# Fitting a minibinder to an Rrf2 family regulator

The target is an Rrf2 family transcriptional regulator from Fretibacterium, or possibly one domain of it. The site centers on a largely hydrophobic helical face and its neighboring loops.

Target sequence: MKLSTTTRYGLRALSDLCAQDGDGPVAVSDIARRQDIPANYLEQLFARLRRGNILRSVRGAQGGYLLARPAGEITIAEVVDALGESIAFGDCQTEAGCKNAPDCPTFHLWRKVKNSIDEILTTTTLEALIRDGMFLGGGDVAGKDSDSL

Starting 68-residue minibinder: PPSPAEEAAMDRYIQELADYLVSKYIAGISFSIIRRILRKISPLFPNPADFRDLRRRVYRRVAAIAAQ

In silico complex, binder last:
């Protein structure tokens, strides 16, 4: 089964960077070493996060990356979007698959469901995700305990 | 009572929504967030059996992935 490594690695790298908060810019090579992520791949992810206004870069020998905004102001939806993963429950899934929208019996249900999902994903912050331990571990889900169900 | 066409539309919708939620779990969105989503949408289903079907499909697939 193929897993999306982009989002998983991106979130792990952001968590690592946040743990270094207050010590100035964090070098990609240091994060790559600590998280066992190929440095060139992590540079690509961080370039995406910079373009998405999640990270900002600092040049020079003591340079690296910082959060562009406080972790409490960065949403999970923004991070996943910057990394190129679709977070939206498709606006047109029911409409494209139901020729009778808005007369389709499920049309109003999926609109309400979509709005509810969007609300949760656009209000859950990077800070909350990291603080509450809501990440899956890297390659070890340890997912036979109750927390992984 | 729903017609066969309405039942088929609901079944397709449940499958698409389950696929979506599982795909976010695979992408690294925690199961706690998936559970929050499920709790929030539960009351939106006119027939609670349809929500229970959705939840069962999601939980089964997440458990299978977590066991790997």
């Amino acid at each position: 089964m193929k897993l999306s490594t982009t989002t998983r690695y991106g979130l792990r790298a952001l968590s690592d960077l946040c743990a270094q908060d207050g010590d100035g810019p964090v070098a990609v090579s240091d994060i790559a070493r600590r998280q066992d992520i190929p440095a060139n791949y992590l540079e690509q992810l961080f370039a995406r996060l910079r373009r998405g206004n999640i990270l900002r870069s600092v040049r020079g020998a003591q340079g690296g990356y910082l959060l562009a905004r406080p972790a409490g102001e960065i949403t999970i939806a923004e991070v996943v979007d910057a990394l190129g993963e679709s977070i939206a429950f498709g606006d047109c899934q029911t409409e494209a698959g139901c020729k009778n929208a808005p007369d389709c019996p499920t049309f109003h249900l999926w609109r309400k469901v979509k709005n509810s999902i969007d609300e949760i994903l656009t209000t859950t912050t990077l800070e909350a995700l990291i603080r509450d331990g809501m990440f899956l571990g890297g390659g070890d889900v340890a997912g036979k305990d109750s927390d992984s169900l | 009572p729903p017609s066969p066409a309405e039942e088929a539309a609901m079944d397709r919708y449940i499958q698409e929504l389950a696929d979506y939620l599982v795909s976010k779990y695979i992408a690294g969105i925690s199961f706690s967030i998936i559970r929050r989503i499920l709790r929030k949408i539960s009351p939106l289903f006119p027939n609670p059996a349809d929500f229970r079907d959705l939840r069962r499909r999601v939980y089964r697939r997440v458990a299978a992935i977590a066991a790997q």

The binder's first two helices lie against the target's Leu109, Trp110, Val113, Ile117 and Ile120. Nothing here is measured in a lab: structures and outcomes alike are computed. Each trial changes the baseline, the best design so far.

## Trial 1: Tyr20Leu and Arg36Asn

Binder Tyr20 hydrogen-bonds to the backbone of target Ile87 and rests against Phe89 and Ile117. Binder Arg36 hydrogen-bonds to target Thr124. How do the shorter leucine and asparagine fare?

Result: Predicted affinity falls sharply, and the binder has no reliable placement. Leucine lacks the ring and hydroxyl, and asparagine may not reach its partner; either could be responsible.

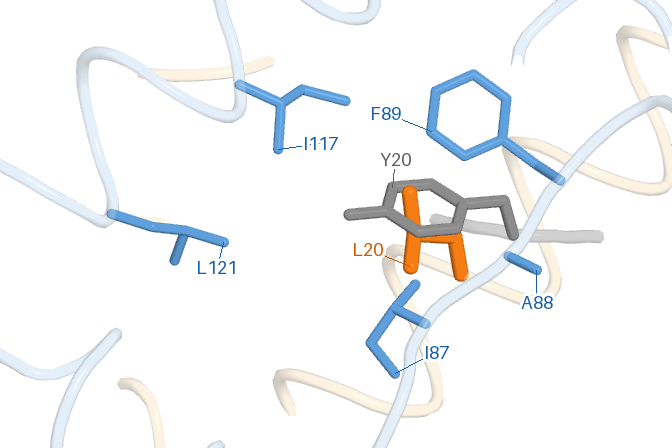
Tyr20Leu near Ile87, Phe89 and Ile117, with the old side chain gray, the new one orange and target residues blue. Dashes in these pictures mark polar contacts in a single prediction; the discussion ignores those that don't recur across predictions.

## Trial 2: Ser32Val and Phe45Val

Ser32, in the binder's second helix, has no steady partner, while Phe45, in the following loop, touches target Leu109. What does valine do at both positions?

Result: The pair comes out behind in the prediction, with an uncertain pose. Valine may cover Leu109 less well, and it is a poor helix former at position 32.

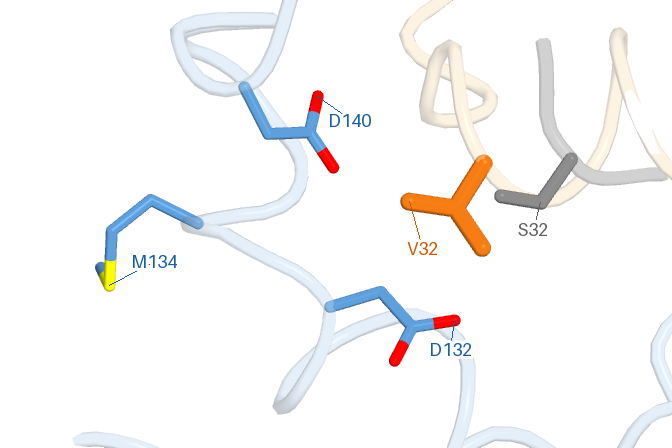
Ser32Val near target Asp132, Met134 and Asp140.

## Trial 3: Tyr13Phe and Ile37Glu

Binder Tyr13 lies against target Trp110, and binder Ile37 against target Ile117 and Ile120. What follows from removing a hydroxyl and adding a charge?

Result: The modelled interaction gets much weaker, and no dependable arrangement emerges. Burying glutamate against two isoleucines is the likelier cost, though neither change is tested alone.

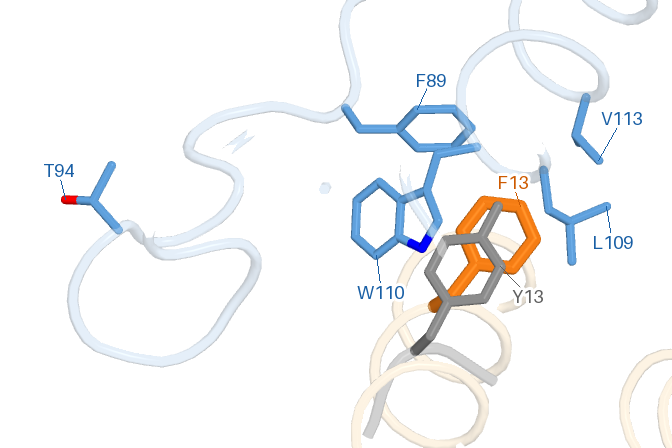
Tyr13Phe near target Leu109, Trp110 and Val113.

## Trial 4: Ile33Tyr

Ile33, in the binder's second helix, contacts target Met134. How does an aromatic ring suit this spot?

Result: The change is computed to be strongly unfavorable, leaving the pose unresolved. The spot may need isoleucine's compact, nonpolar shape.

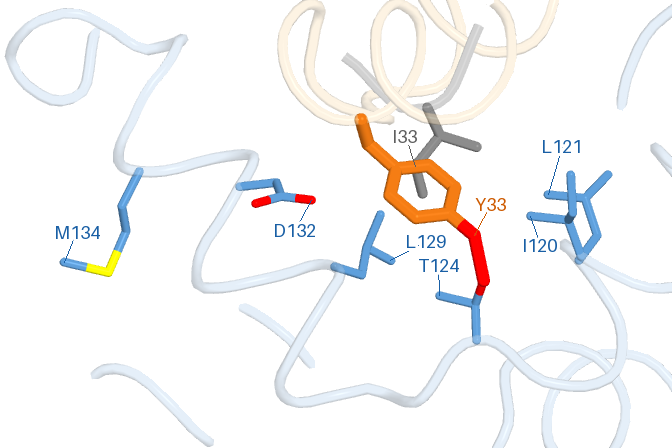
Ile33Tyr near target Thr124, Leu129 and Met134.

## Trial 5: Ile26Lys and Ile33Thr

Binder Ile26 hydrogen-bonds through its backbone to target Arg8, and Ile33 still meets Met134. What happens when both become polar?

Result: This design comes out far behind in the prediction, without a trustworthy pose. Lysine may repel Arg8, and threonine offers less hydrophobic surface, but their effects cannot be separated.

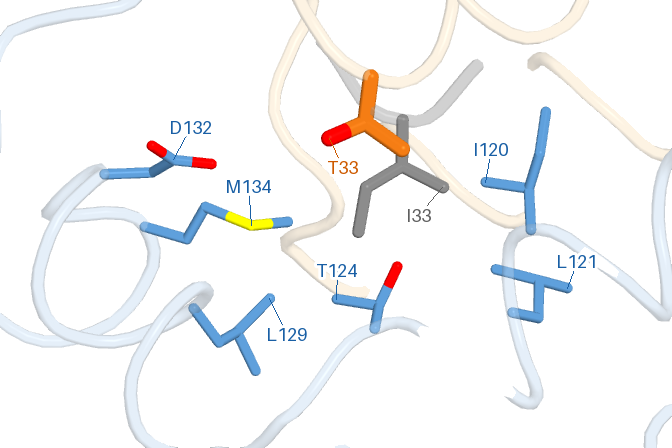
Ile33Thr near target Thr124, Leu129 and Met134.

## Trial 6: Glu6Met and Ile29Phe

Glu6, in the binder's first helix, touches target Pro105, while loop residue Ile29 only grazes target Ile76. Does added hydrophobic surface matter here?

Result: Predicted affinity is essentially unchanged. Met6 keeps Pro105, Phe29 reaches target Val80 and Leu121, and binder Ile14 and Phe45 pick up Trp110. The contacts do not explain why this brings no gain. The starting design remains the baseline.

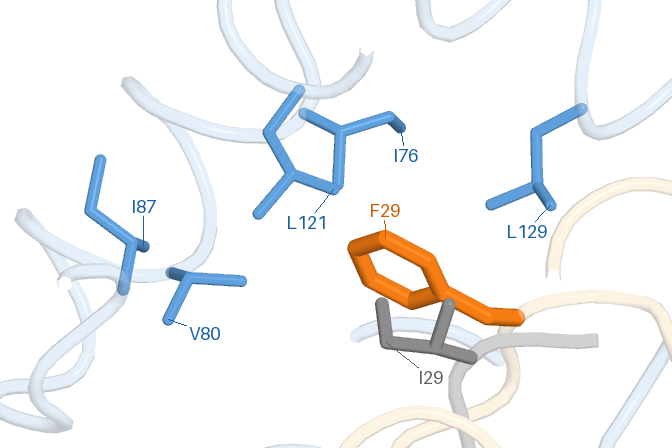
Ile29Phe near target Ile76, Val80 and Leu121.

## Trial 7: Lys24Met

Lys24, in the binder's first helix, forms a salt bridge with target Glu85 and a hydrogen bond to the backbone of Ser86. What does an uncharged chain of similar length do?

Result: The modelled interaction gets stronger, and Lys24Met enters the baseline. The binder shifts, settling Met24 against target Leu3. Binder Tyr20 gives up its hydrogen bond to Ile87, contacts target Met1 and Lys2, and forms a backbone-to-backbone hydrogen bond with Met1. This fit against the target's N-terminus probably outweighs the lost polar contacts, for which water competes.

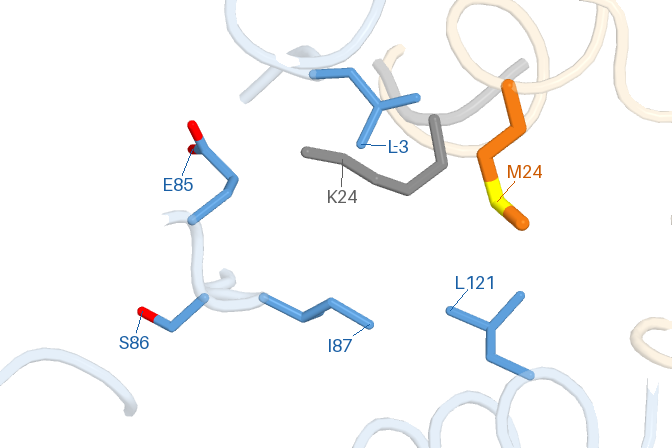
Lys24Met near target Leu3, Glu85 and Ser86.

## Trial 8: Tyr13Phe and Leu44Tyr

Binder Tyr13 now touches target Thr106 and Trp110. Leu44, in the binder's second helix, touches target Lys112 and Val113. How does this pair of aromatic changes fare?

Result: It comes out ahead in the prediction, and both changes are kept. Phe13 adds Leu109 to its partners. Tyr44 contacts Leu109 and Lys112 and hydrogen-bonds to target Ser116, although binder Leu17 loses Phe89 and Trp110.

Tyrosine plausibly suits a spot where hydrophobic and polar surfaces meet, but either change could supply the gain. Phenylalanine's acceptance here also points toward Ile37Glu as the problem in trial 3.

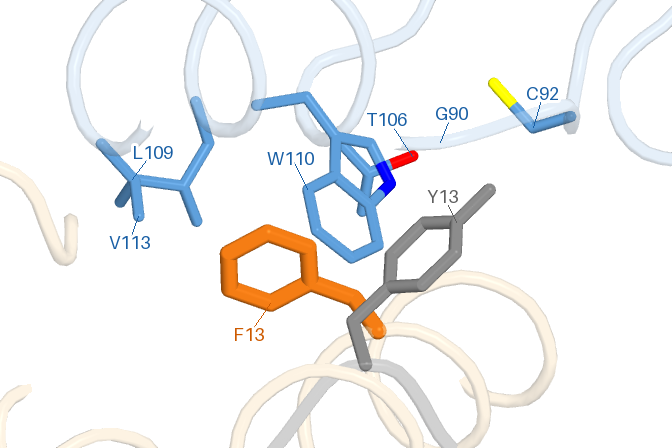
Tyr13Phe near target Thr106, Leu109 and Trp110.

## Trial 9: Phe45Glu

The binder's Phe45 rests on target Leu109. What happens with an acid in this loop position?

Result: Predicted affinity falls. Glu45 finds no lasting partner, and Tyr44 loses its hydrogen bond to Ser116, despite contacts gained elsewhere. Together with the valine in trial 2, this suggests that Leu109 favors a large hydrophobic neighbor.

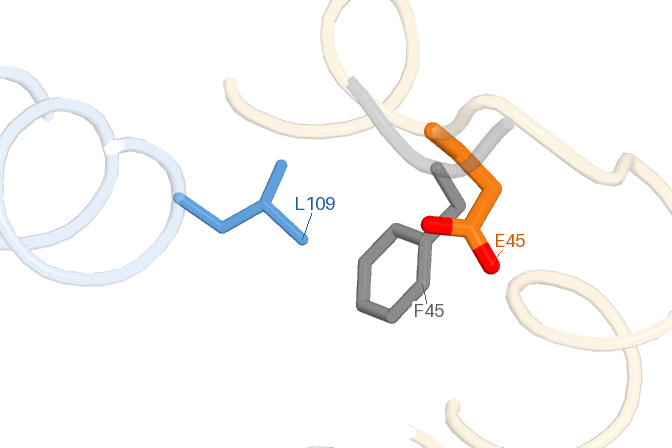
Phe45Glu beside target Leu109.

## Trial 10: Lys40Trp

Lys40, in the binder's second helix, lies along target Ser116 and Ile120 and forms a salt bridge with Glu119. How does a broad ring compare?

Result: Tryptophan is computed to be unfavorable. It touches all three residues but cannot form the salt bridge. Lysine probably fits because it offers both a nonpolar stem for Ile120 and a positive tip for Glu119.

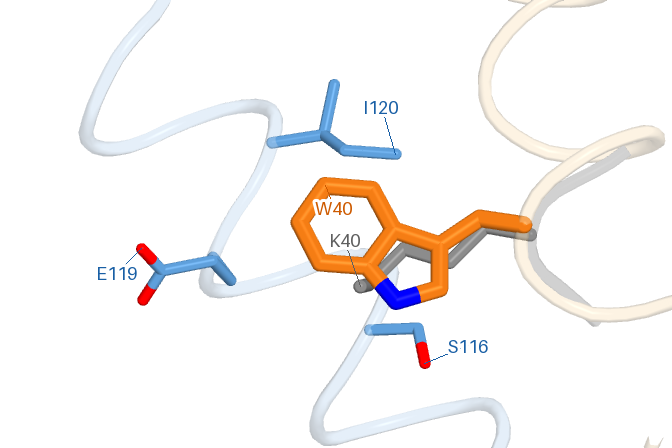
Lys40Trp near target Ser116, Glu119 and Ile120.

## Trial 11: Phe13Met and Ser30Lys

Binder Phe13 contacts target Thr106, Leu109 and Trp110. Ser30, in the loop between the binder's first two helices, just brushes target Leu129 and Asp140. What do two long, flexible side chains do?

Result: Predicted affinity rises, and both join the baseline. Met13 keeps the ring's partners and adds Val113. Lys30 lies against target Ala128 and Leu129, with a backbone-to-backbone hydrogen bond to Ala128. Binder Gly28 pairs likewise with target Ile130, Ala27 meets target Leu11, and Leu17 regains Trp110.

Methionine may mold better to the helical face, while the loop appears better anchored. Neither change can be credited alone.

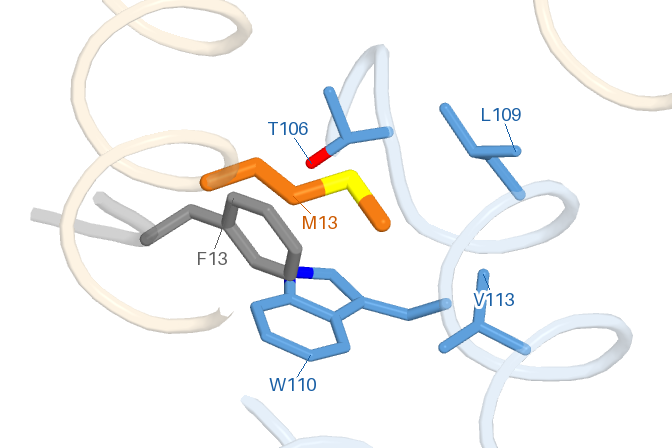
Phe13Met near target Thr106, Leu109, Trp110 and Val113.

## Trial 12: Ile26Lys and Lys30Ser

Binder Ile26 now lightly touches target Arg12 and Phe135, while Lys30 holds Ala128 and Leu129. What comes of lysine at 26 with serine back at 30?

Result: The modelled interaction gets weaker. Lys26 only skims Arg12, and Ser30 hydrogen-bonds to target Asp132 instead. Both backbone bonds to Ala128 and Ile130 disappear, as does Ala27's contact with Leu11. Lysine at 30 may help seat the loop, though a positive charge near Arg12 could also hurt.

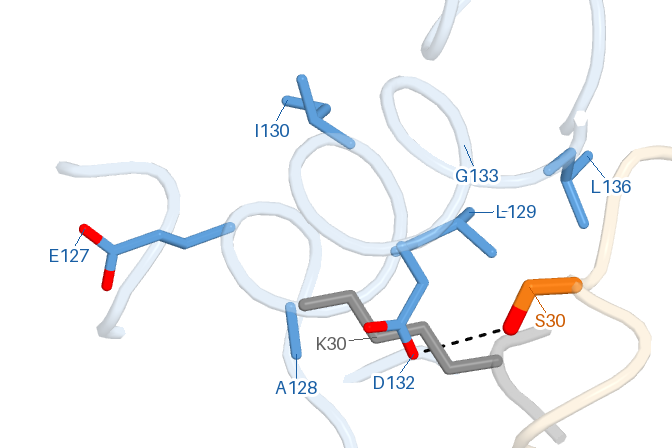
Lys30Ser near target Ala128, Leu129, Ile130 and Asp132.

## Trial 13: Arg36Pro

Arg36, in the binder's second helix, now leans on target Ile120 and hydrogen-bonds to Thr123. What is proline's effect here?

Result: Predicted affinity falls steeply. Pro36 hardly reaches Ile120, the binder shifts, and the loop's bonds to Ala128 and Ile130 are lost. Like asparagine in trial 1, proline lacks arginine's reach, and it probably distorts the helix too.

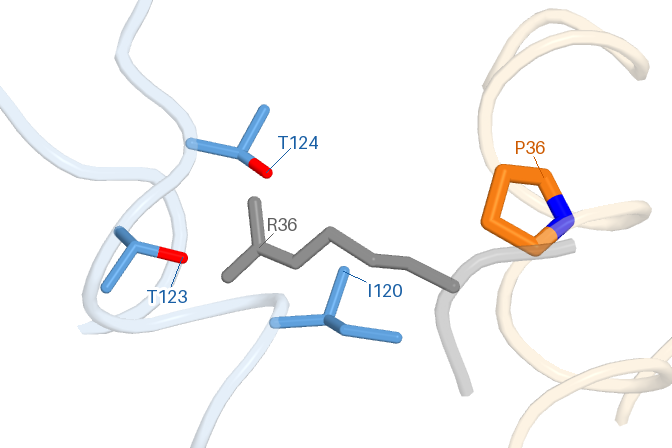
Arg36Pro near target Ile120, Thr123 and Thr124.

## Trial 14: Met24Ser and Lys40Val

Binder Met24 sits against target Leu3, and Lys40 spans target Ser116, Glu119 and Ile120. How do smaller side chains perform?

Result: The pair is computed to be strongly unfavorable. Ser24 scarcely meets Leu3, and Val40 makes only glancing contact, with no salt bridge. The loop also loses Leu11 and its bond to Ile130. Both replacements look too short, though their shares of the loss are unknown.

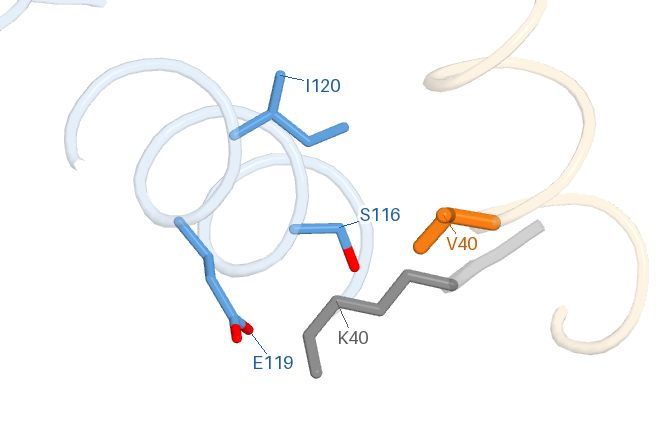
Lys40Val near target Ser116, Glu119 and Ile120.

## Trial 15: Ser32Pro

Binder Ser32 now hydrogen-bonds to target Asp147 through both backbone and side chain. How does proline fare near the start of the second helix?

Result: It comes out far behind in the prediction. Pro32 touches target Leu136 instead, and the loop's bonds to Ala128 and Ile130 vanish. Proline often suits a helix's first turn, but it has neither a hydroxyl nor a backbone NH to offer Asp147, which likely matters here.

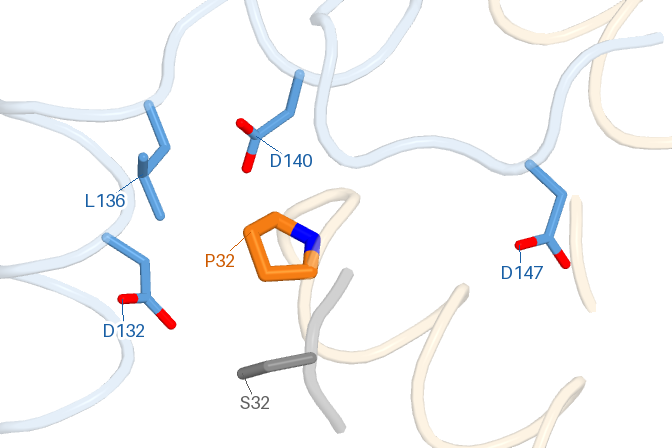
Ser32Pro near target Leu136 and Asp147.

## Trial 16: Arg35Lys

Arg35, in the binder's second helix, makes faint contact with target Asp147. Does a different positive side chain matter?

Result: The modelled interaction stays about level, and Arg35 is retained. Lys35 forms a salt bridge with target Asp145, but such a pairing may add little if it is exposed to water.

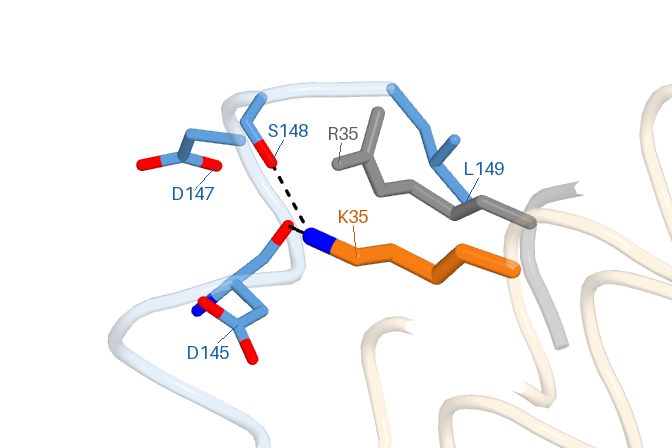
Arg35Lys near target Asp145 and Asp147.

## The overall best design

The best design comes from trial 11 and carries Tyr13Met, Lys24Met, Ser30Lys and Leu44Tyr. It comes out far ahead of the start in the prediction, with a confidently modelled interface.

Final sequence: PPSPAEEAAMDRMIQELADYLVSMYIAGIKFSIIRRILRKISPYFPNPADFRDLRRRVYRRVAAIAAQ

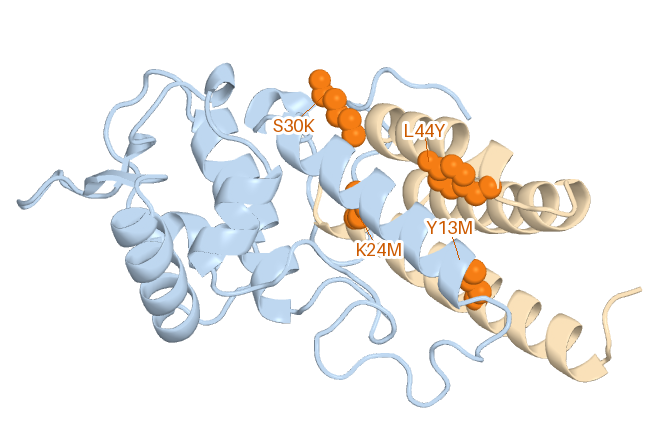
The whole final complex, with the target pale blue, the binder pale orange and side chains that differ from the start as orange spheres.

## What this target wants

The predictions favor hydrophobic cover along the target's helical face: binder Met13, Leu17, Ile37, Ile41 and Phe45 against Leu109, Trp110, Val113, Ile117 and Ile120. They also favor Tyr20 and Met24 at the target's N-terminus, and the compact Ile33 against Thr124 and Ala128.

Along the polar margin, the favored designs use long side chains that both pack and bond: binder Arg36 to Thr123, Lys40 to Glu119 and Tyr44 to Ser116. Binder Gly28 and Lys30 pair with the backbone of target Ile130 and Ala128, and Ser32 donates hydrogen bonds to Asp147.

The predictions argue against acids at binder positions 37 and 45, tyrosine at 33, proline at 32 or 36, and losing the lysine at 40. Shortening side chains at 20, 24, 33 or 45 also looks risky, though that evidence comes from paired changes. Extra contacts alone, as at positions 29 and 35, need not raise predicted affinity.